Changing a minibinder against an Activator of Hsp90 ATPase homologue domain

One tyrosine stands out at this binding site: it sits in a loop of the target, and side chains from the binder's strands and last helix gather around it. The target is an Activator of Hsp90 ATPase homologue 1/2-like C-terminal domain-containing protein, and the binder is an 82-residue minibinder. All structures and binding effects here are computed estimates that await experimental confirmation.

Target sequence: MKNQTYQIDIQAPASVVFHKMLDKETYKLWTSEFNPTSDYEGGWNKGDKIYFIGQNKEGKREGMVAKILENIPNEFVSIYHYGILDGDIEITEGPAVESWAGGTENYHFKEHNGITNVTVKVDTTEEYLSYFYETWPKALSRLKEICE

Starting binder: MVEEIKKKLTPEEREIFEKLYKKMEEESNFLGVIFPGGFHPRPAENVLKAAGVENVTEKDKKIAKKIKKDLPKLHIERLKNQ

This is the structural model for those sequences.
């Protein structure tokens, strides 16, 4: 995997940006750029288990199993990805997860004069770098629209 | 791109490729799902069964892994058209 960095400046306080990023209804909106059925189940507190989910064509839940490594309100969130959710079954080892398990997705929020810089640092599989390079800016622009 | 991929394959490998590619044309996330945290592949056995491979062998899984290195470009192209 390679770690990629994306940034955007949003004309809103860090508290607004942080909450709009993580709140369920706005999370679904800005992440829809990656997956139209994007959602989550779980909590955002340090140590919490969280599932990032979508639905396949047949309505079966599918997604990833993750853990919140850190949450410093309005400043930092770190997500550790370690498994696949296939309906109600968790797969945390073996060929399906070996290439990507242990990757992190990190969000930094820094406010200056009512403008929040959001910096995303995320581990990405090399085969999909071009897709994420094109898609992350669109998702972050959606978040900006929601916050402003 | 499809024809260049097929040129590198044996007849047996091409048969599996055609089954997988047909399902990719029907379902954008057939190979796996995309989240902000990355691309997360479905297990090879599940993918092969969904493509119509009834008695999935270890040989079938090896062929799927070989083809899987060539499929991301096709997958990305399908995603851009949604």
């Amino acid at each position: 995997m390679k770690n990629q960095t994306y940034q955007i400046d949003i004309q809103a306080p860090a508290s607004v940006v942080f909450h709009k990023m993580l709140d369920k209804e706005t999370y679904k909106l800005w992440t829809s750029e990656f997956n139209p059925t994007s959602d989550y189940e779980g909590g955002w507190n340090k140590g919490d288990k969280i599932y990032f989910i979508g639905q396949n064509k047949e309505g079966k839940r599918e997604g990833m199993v993750a853990k919140i490594l850190e949450n410093i309100p309005n400043e930092f969130v770190s997500i550790y990805h370690y498994g696949i959710l296939d309906g109600d079954i968790e797969i945390t080892e073996g060929p399906a997860v070996e290439s990507w398990a242990g990757g992190t997705e990190n969000y930094h929020f820094k406010e200056h004069n009512g403008i929040t810089n959001v910096t995303v640092k995320v581990d990405t599989t090399e085969e999909y770098l071009s897709y994420f390079y094109e898609t992350w800016p669109k998702a972050l622009s959606r978040l900006k629209e929601i916050c402003e | 791109m499809v024809e260049e991929i097929k040129k590198k394959l044996t007849p047996e490998e091409r048969e599996i490729f055609e089954k997988l590619y047909k399902k990719m044309e029907e379902e954008s996330n057939f190979l796996g799902v995309i989240f902000p945290g990355g691309f997360h592949p479905r297990p090879a056995e599940n993918v092969l069964k969904a493509a119509g491979v009834e008695n999935v062998t270890e040989k079938d899984k090896k062929i799927a892994k070989k083809i899987k290195k060539d499929l991301p470009k096709l997958h990305i192209e399908r995603l851009k058209n949604q």

That tyrosine is target Y128. Binder residues 33 to 43, which include two short strands and the loop between them, make much of the interface, while helix 4 lies against target Y128 and Y131. Each mutant is built on the current lead, meaning the best design so far, which at first is the starting binder.

1. R42Y replaces a binder loop arginine that forms a salt bridge with target E62. Per the model, the change probably lowers affinity by a large margin, and the starting binder remains the current lead. The mutant cannot be placed reliably on the target. A likely reason is that a neutral, rigid ring cannot pair with the glutamate as a flexible, positive side chain does.

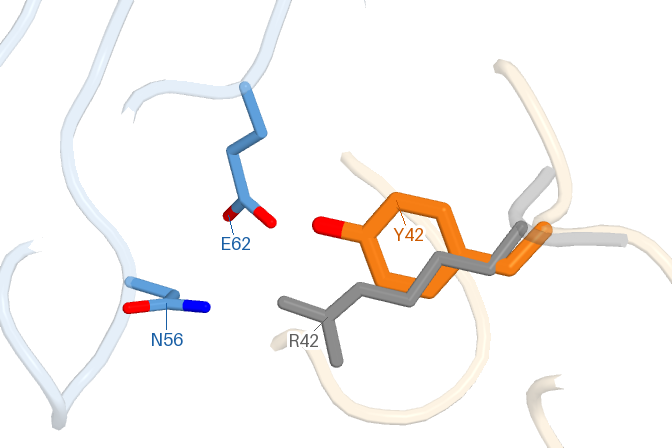
R42Y is laid onto the earlier design's pose, with the old side chain gray, the new one orange, and target N56 and E62 blue. Each close-up shows one of several predicted models, with close polar atoms joined by dashes; the text counts only contacts that most of the models share.

2. H40V changes a histidine in binder strand 2 that rests against target M64 and W100. The computed call on binding is favorable, and this mutant becomes the current lead. Valine keeps both partners and adds target I84, which binder P41 now touches too. The backbone of binder I34 also gains a hydrogen bond to target N35. A small, nonpolar residue that favors strands probably suits this greasy patch better than a polar ring.

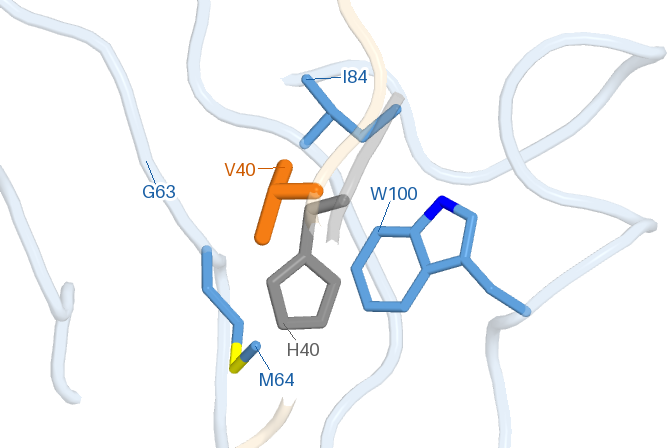
H40V is shown with target G63, M64, I84 and W100.

3. F39Y adds a hydroxyl to a strand 2 ring that leans on target Y128. Predicted binding holds about level, so the change is not kept. Tyrosine meets the same partner, while binder F35 gains contact with target M64 and binder V40 loses target W100. The hydroxyl appears to find nothing useful to do.

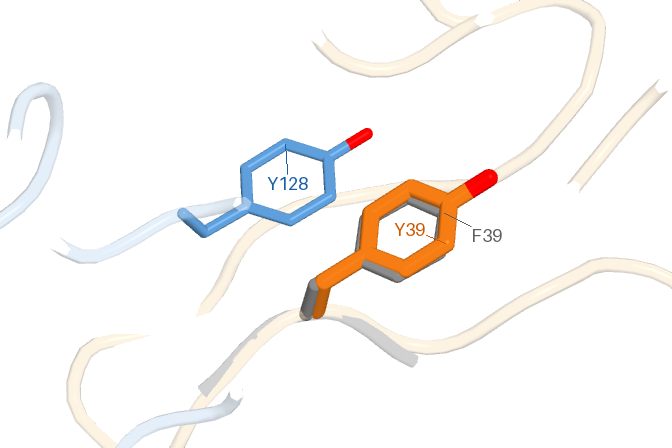
F39Y is shown beside target Y128.

4. P36I replaces the proline between the binder's strands, which nestles against target T31, F34 and W136. Modelled affinity probably drops sharply, and the current lead stands. No dependable binding arrangement emerges. Proline may both fix the shape of the loop and fit a space that cannot accommodate branched isoleucine.

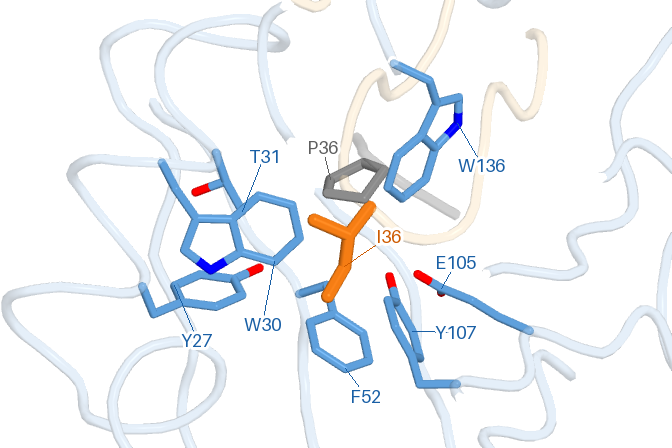
P36I is shown among target Y27, W30, T31, F52, E105, Y107 and W136.

5. V33Q changes a strand 1 valine that lies against target E62. Evaluated for binding, it receives a favorable prediction and joins H40V in the current lead. Glutamine keeps that contact and hydrogen-bonds to target N35, E62 and the backbone of Q55. Elsewhere, the binder backbone gains a hydrogen bond from P36 to target W136 and loses one from G37 to target H81. The amide plausibly helps by satisfying polar groups that valine can only cover.

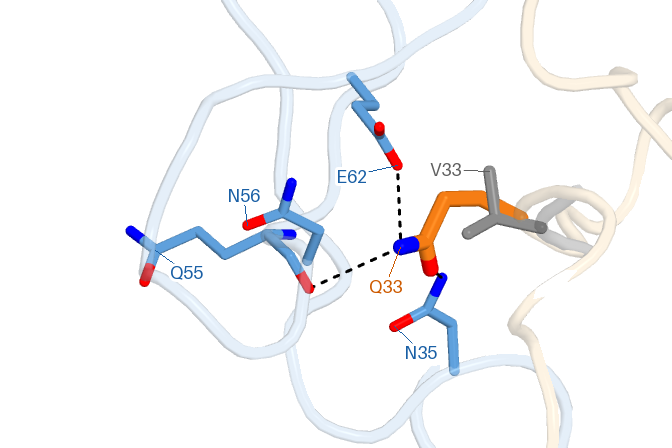
V33Q is shown with target N35, Q55, N56 and E62.

6. N46I/K65E/I76T alters the binder's helices. N46 in helix 3 hydrogen-bonds to target D86; in helix 4, K65 has no lasting partner and I76 sits against target Y128 and Y131. In the prediction, binding worsens, and the mutant is set aside. Binder I46 only grazes D86, E65 stays unengaged, and T76 still meets both tyrosines. The lost hydrogen bond or the more polar residue at 76 could be responsible, but this mutant cannot separate the changes.

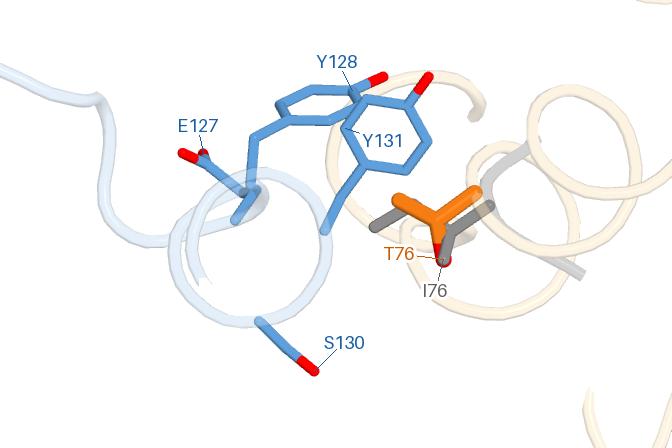
I76T is shown with target E127, Y128, S130 and Y131.

7. G38F puts a large ring on a strand 2 glycine that only brushes target M64 and F132. Per the model, it probably lowers affinity, so glycine stays. The ring reaches target M1, M64, H81, W100, G103 and D123. However, binder I34 loses target F34, and binder P36 loses both target T31 and its hydrogen bond to W136. The added bulk seems to shift the neighboring loop, showing how new contacts can come at the expense of established ones.

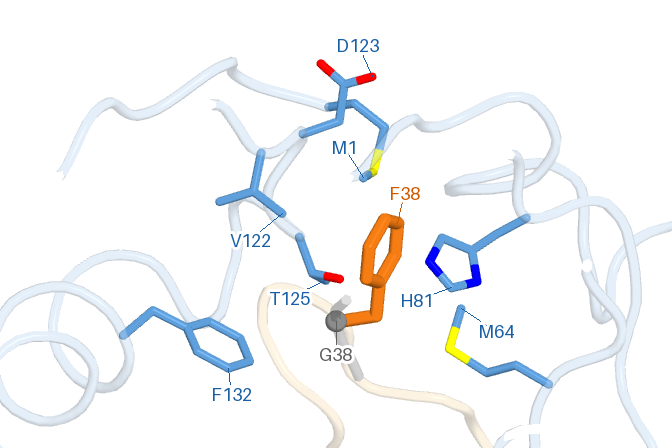
G38F is shown among target M1, M64, H81, V122, D123, T125 and F132.

8. V40I/R42I/P72A changes the valine on the greasy patch, the arginine paired with target E62, and a helix 4 proline touching target E127 and Y128. The computed call is strongly unfavorable, and none is kept. Binder I40 and A72 retain their partners, but I42 hardly reaches E62, and binder N46 loses its hydrogen bond to target D86. Given R42Y, the missing salt bridge is the main suspect, although the other changes may contribute.

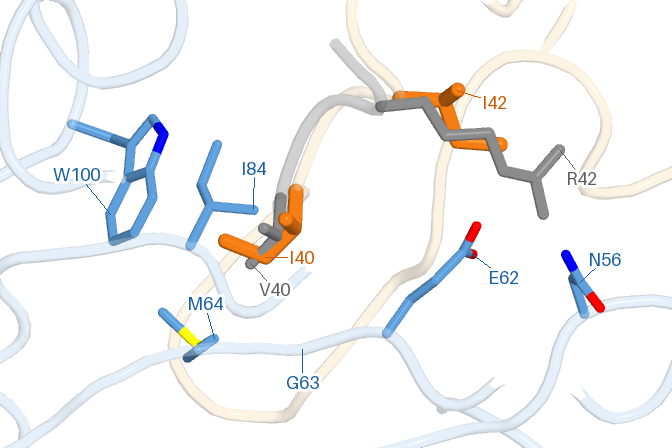
V40I and R42I are shown with target N56, E62, G63, M64, I84 and W100.

9. F39Y returns, again changing the ring beside target Y128, now in a binder carrying V33Q. Predicted binding worsens, and phenylalanine stays. Tyrosine still touches Y128, and binder I34 gains contact with it as well, so the contacts do not explain the decline. A change that looks neutral in one background need not be neutral in another.

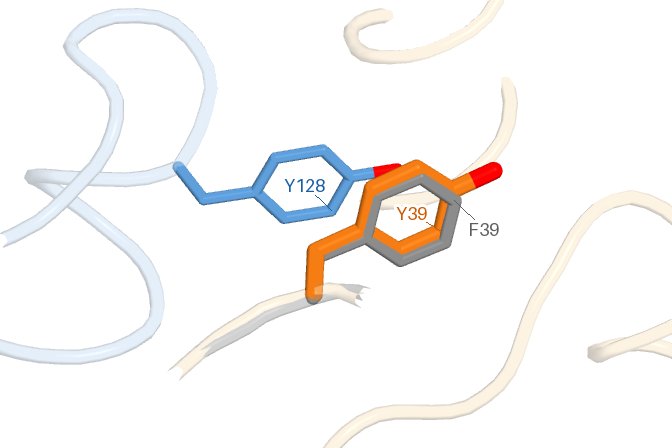
F39Y is shown next to target Y128.

10. E26S/E27M/P41K replaces binder E26 in helix 2, which skims target K57, loop residue E27, which rests on it, and P41 in strand 2, which contacts target I84 and W100. The model indicates that affinity probably falls steeply, leaving the current lead unchanged. The binder sits differently: its K41 forms a salt bridge with target E127, S26 bonds backbone to backbone with target K57, and M27 grazes target N56 and E62. These contacts apparently cannot replace the original fit, though no single change can be blamed.

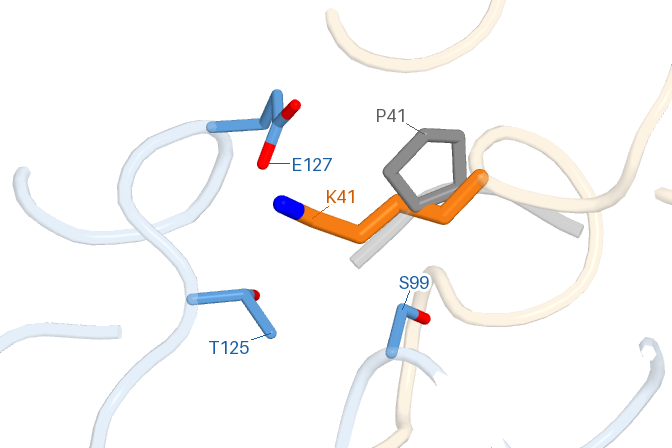
P41K is shown with target S99, T125 and E127, with the old binder laid onto the new pose.

11. L79R replaces a helix 4 leucine lying against target Y131. The predicted effect on binding is unfavorable, so leucine remains. Arginine hydrogen-bonds to Y131 and the backbone of target F34, while binder H75 loses its packing against target Y128. Exposed hydrogen bonds compete with water and probably do not repay the lost nonpolar contact.

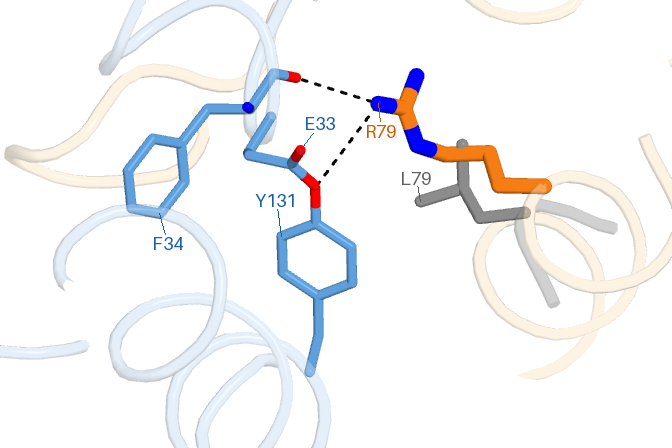
L79R is shown with target E33, F34 and Y131.

12. K65E, now alone, reverses the charge of a helix 4 residue with no regular target contact. Binding holds about steady in the model, and the change is not adopted. The glutamate only just reaches target P95, and binder P41 gains contact with target A96. This position seems too peripheral for its charge to matter much.

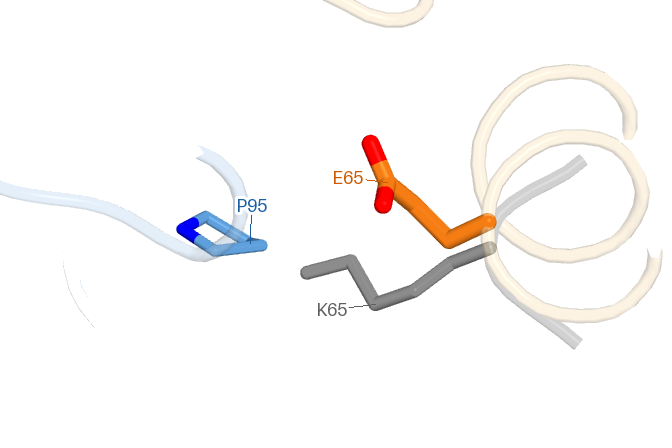
K65E is shown with target P95.

13. I34F/G37N/R42L alters the binder's central segment. I34 in strand 1 contacts target F34, Y131 and F132, and its backbone bonds to target N35; the loop backbone at G37 bonds to target E105; and R42 pairs with target E62. Per the model, affinity is probably much lower, and the current lead stands. The complex is too uncertain to read contacts from. Losing the positive charge fits earlier results, and crowding at 34 or 37 may add to the cost.

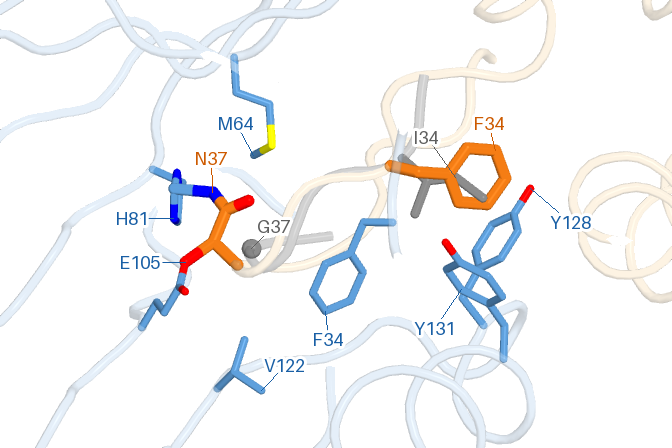
G37N and I34F are shown with target F34, M64, H81, E105, V122, Y128 and Y131.

14. V40Y/P41I/I76Q changes the strand 2 pair that together cover target M64, I84 and W100, plus the isoleucine against target Y128 and Y131. The computed verdict is strongly unfavorable, and the mutant is dropped. No trustworthy placement is found. Tyrosine may be too large at 40, but removing the proline or making 76 polar could also matter.

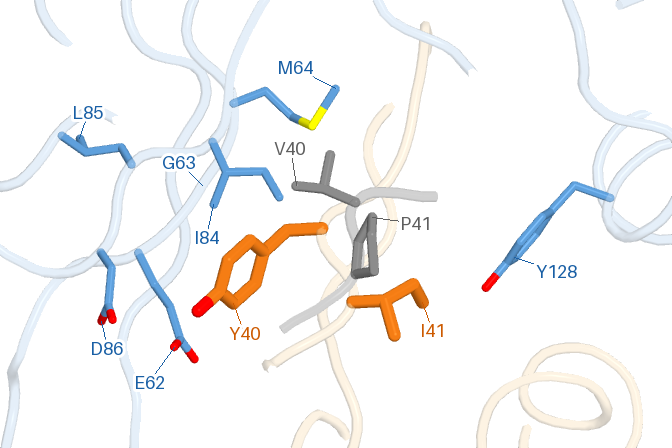
V40Y and P41I are shown with target E62, G63, M64, I84, L85, D86 and Y128.

15. I76T, by itself, shortens the helix 4 side chain that touches target Y128 and Y131. Expected binding worsens, so isoleucine stays. Threonine still meets both rings but presumably offers them less nonpolar surface. This change could therefore account for the decline in mutant 6.

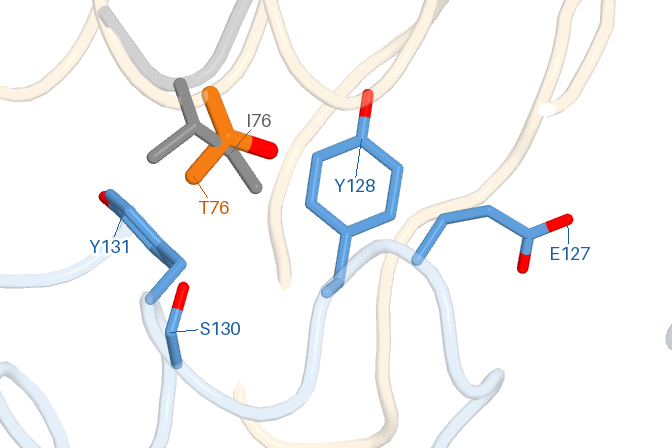
I76T is shown beside target E127, Y128, S130 and Y131.

16. F35L/R42K/N46I changes a strand 1 ring lying against target F52, I53, G54 and G63, the arginine paired with target E62, and the asparagine bonded to target D86. Per the model, the combination probably boosts affinity, and it becomes the current lead. Binder L35 contacts target N35, S38, F52, I53 and M64, K42 preserves the salt bridge, and I46 only brushes target D86 and I91. Binder E27 also gains a hydrogen bond to the backbone of target K57, although binder I34 loses target F34 and binder P41 loses target I84. Leucine may fit its space better, but no mutant isolates any of these changes.

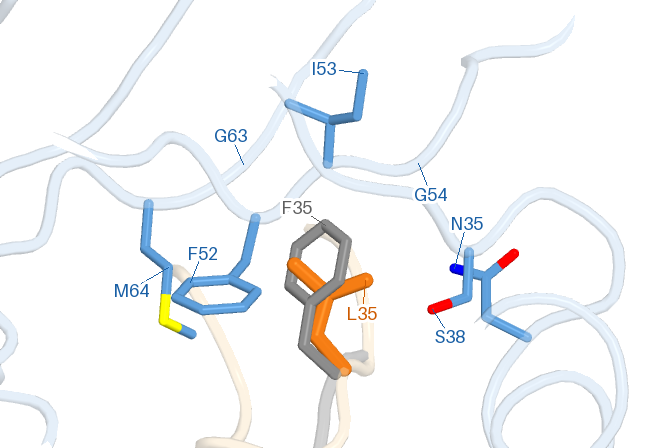
F35L is shown among target N35, S38, F52, I53, G54, G63 and M64.

The best design overall is mutant 16, which carries V33Q/F35L/H40V/R42K/N46I. It is predicted to bind far better than the starting binder, and its interface is modelled with confidence.

Final binder: MVEEIKKKLTPEEREIFEKLYKKMEEESNFLGQILPGGFVPKPAEIVLKAAGVENVTEKDKKIAKKIKKDLPKLHIERLKNQ

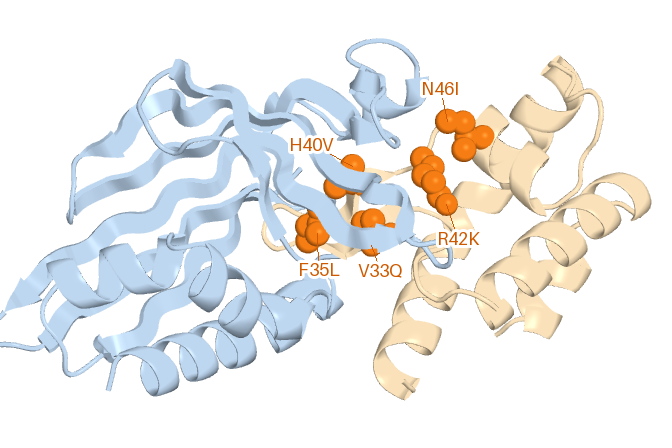
The final complex is shown with the target pale blue, the binder pale orange, and side chains that differ from the start as orange spheres.

The predictions favor a binder whose residues 33 to 43 fit closely without extra bulk. They favor glutamine at 33 for hydrogen bonds to target N35, Q55 and E62, proline at 36 against target T31, F34 and W136, and glycine at 38. A compact nonpolar residue at 40 suits target M64, I84 and W100. Position 42 appears to need a positive charge facing target E62, from either arginine or lysine. The best design also has aliphatic residues at 34 and 35, glycine at 37 and proline at 41, though these positions are changed only in combination.

Around target Y128 and Y131, the predictions favor nonpolar binder side chains: phenylalanine at 39, isoleucine at 76 and leucine at 79. The charge at binder position 65 seems unimportant, and the hydrogen bond from 46 appears dispensable. The changes to avoid are a neutral residue at 42, added bulk at 36 or 38, and polar side chains in place of the nonpolar ones against the target's tyrosines, even when they bring new hydrogen bonds.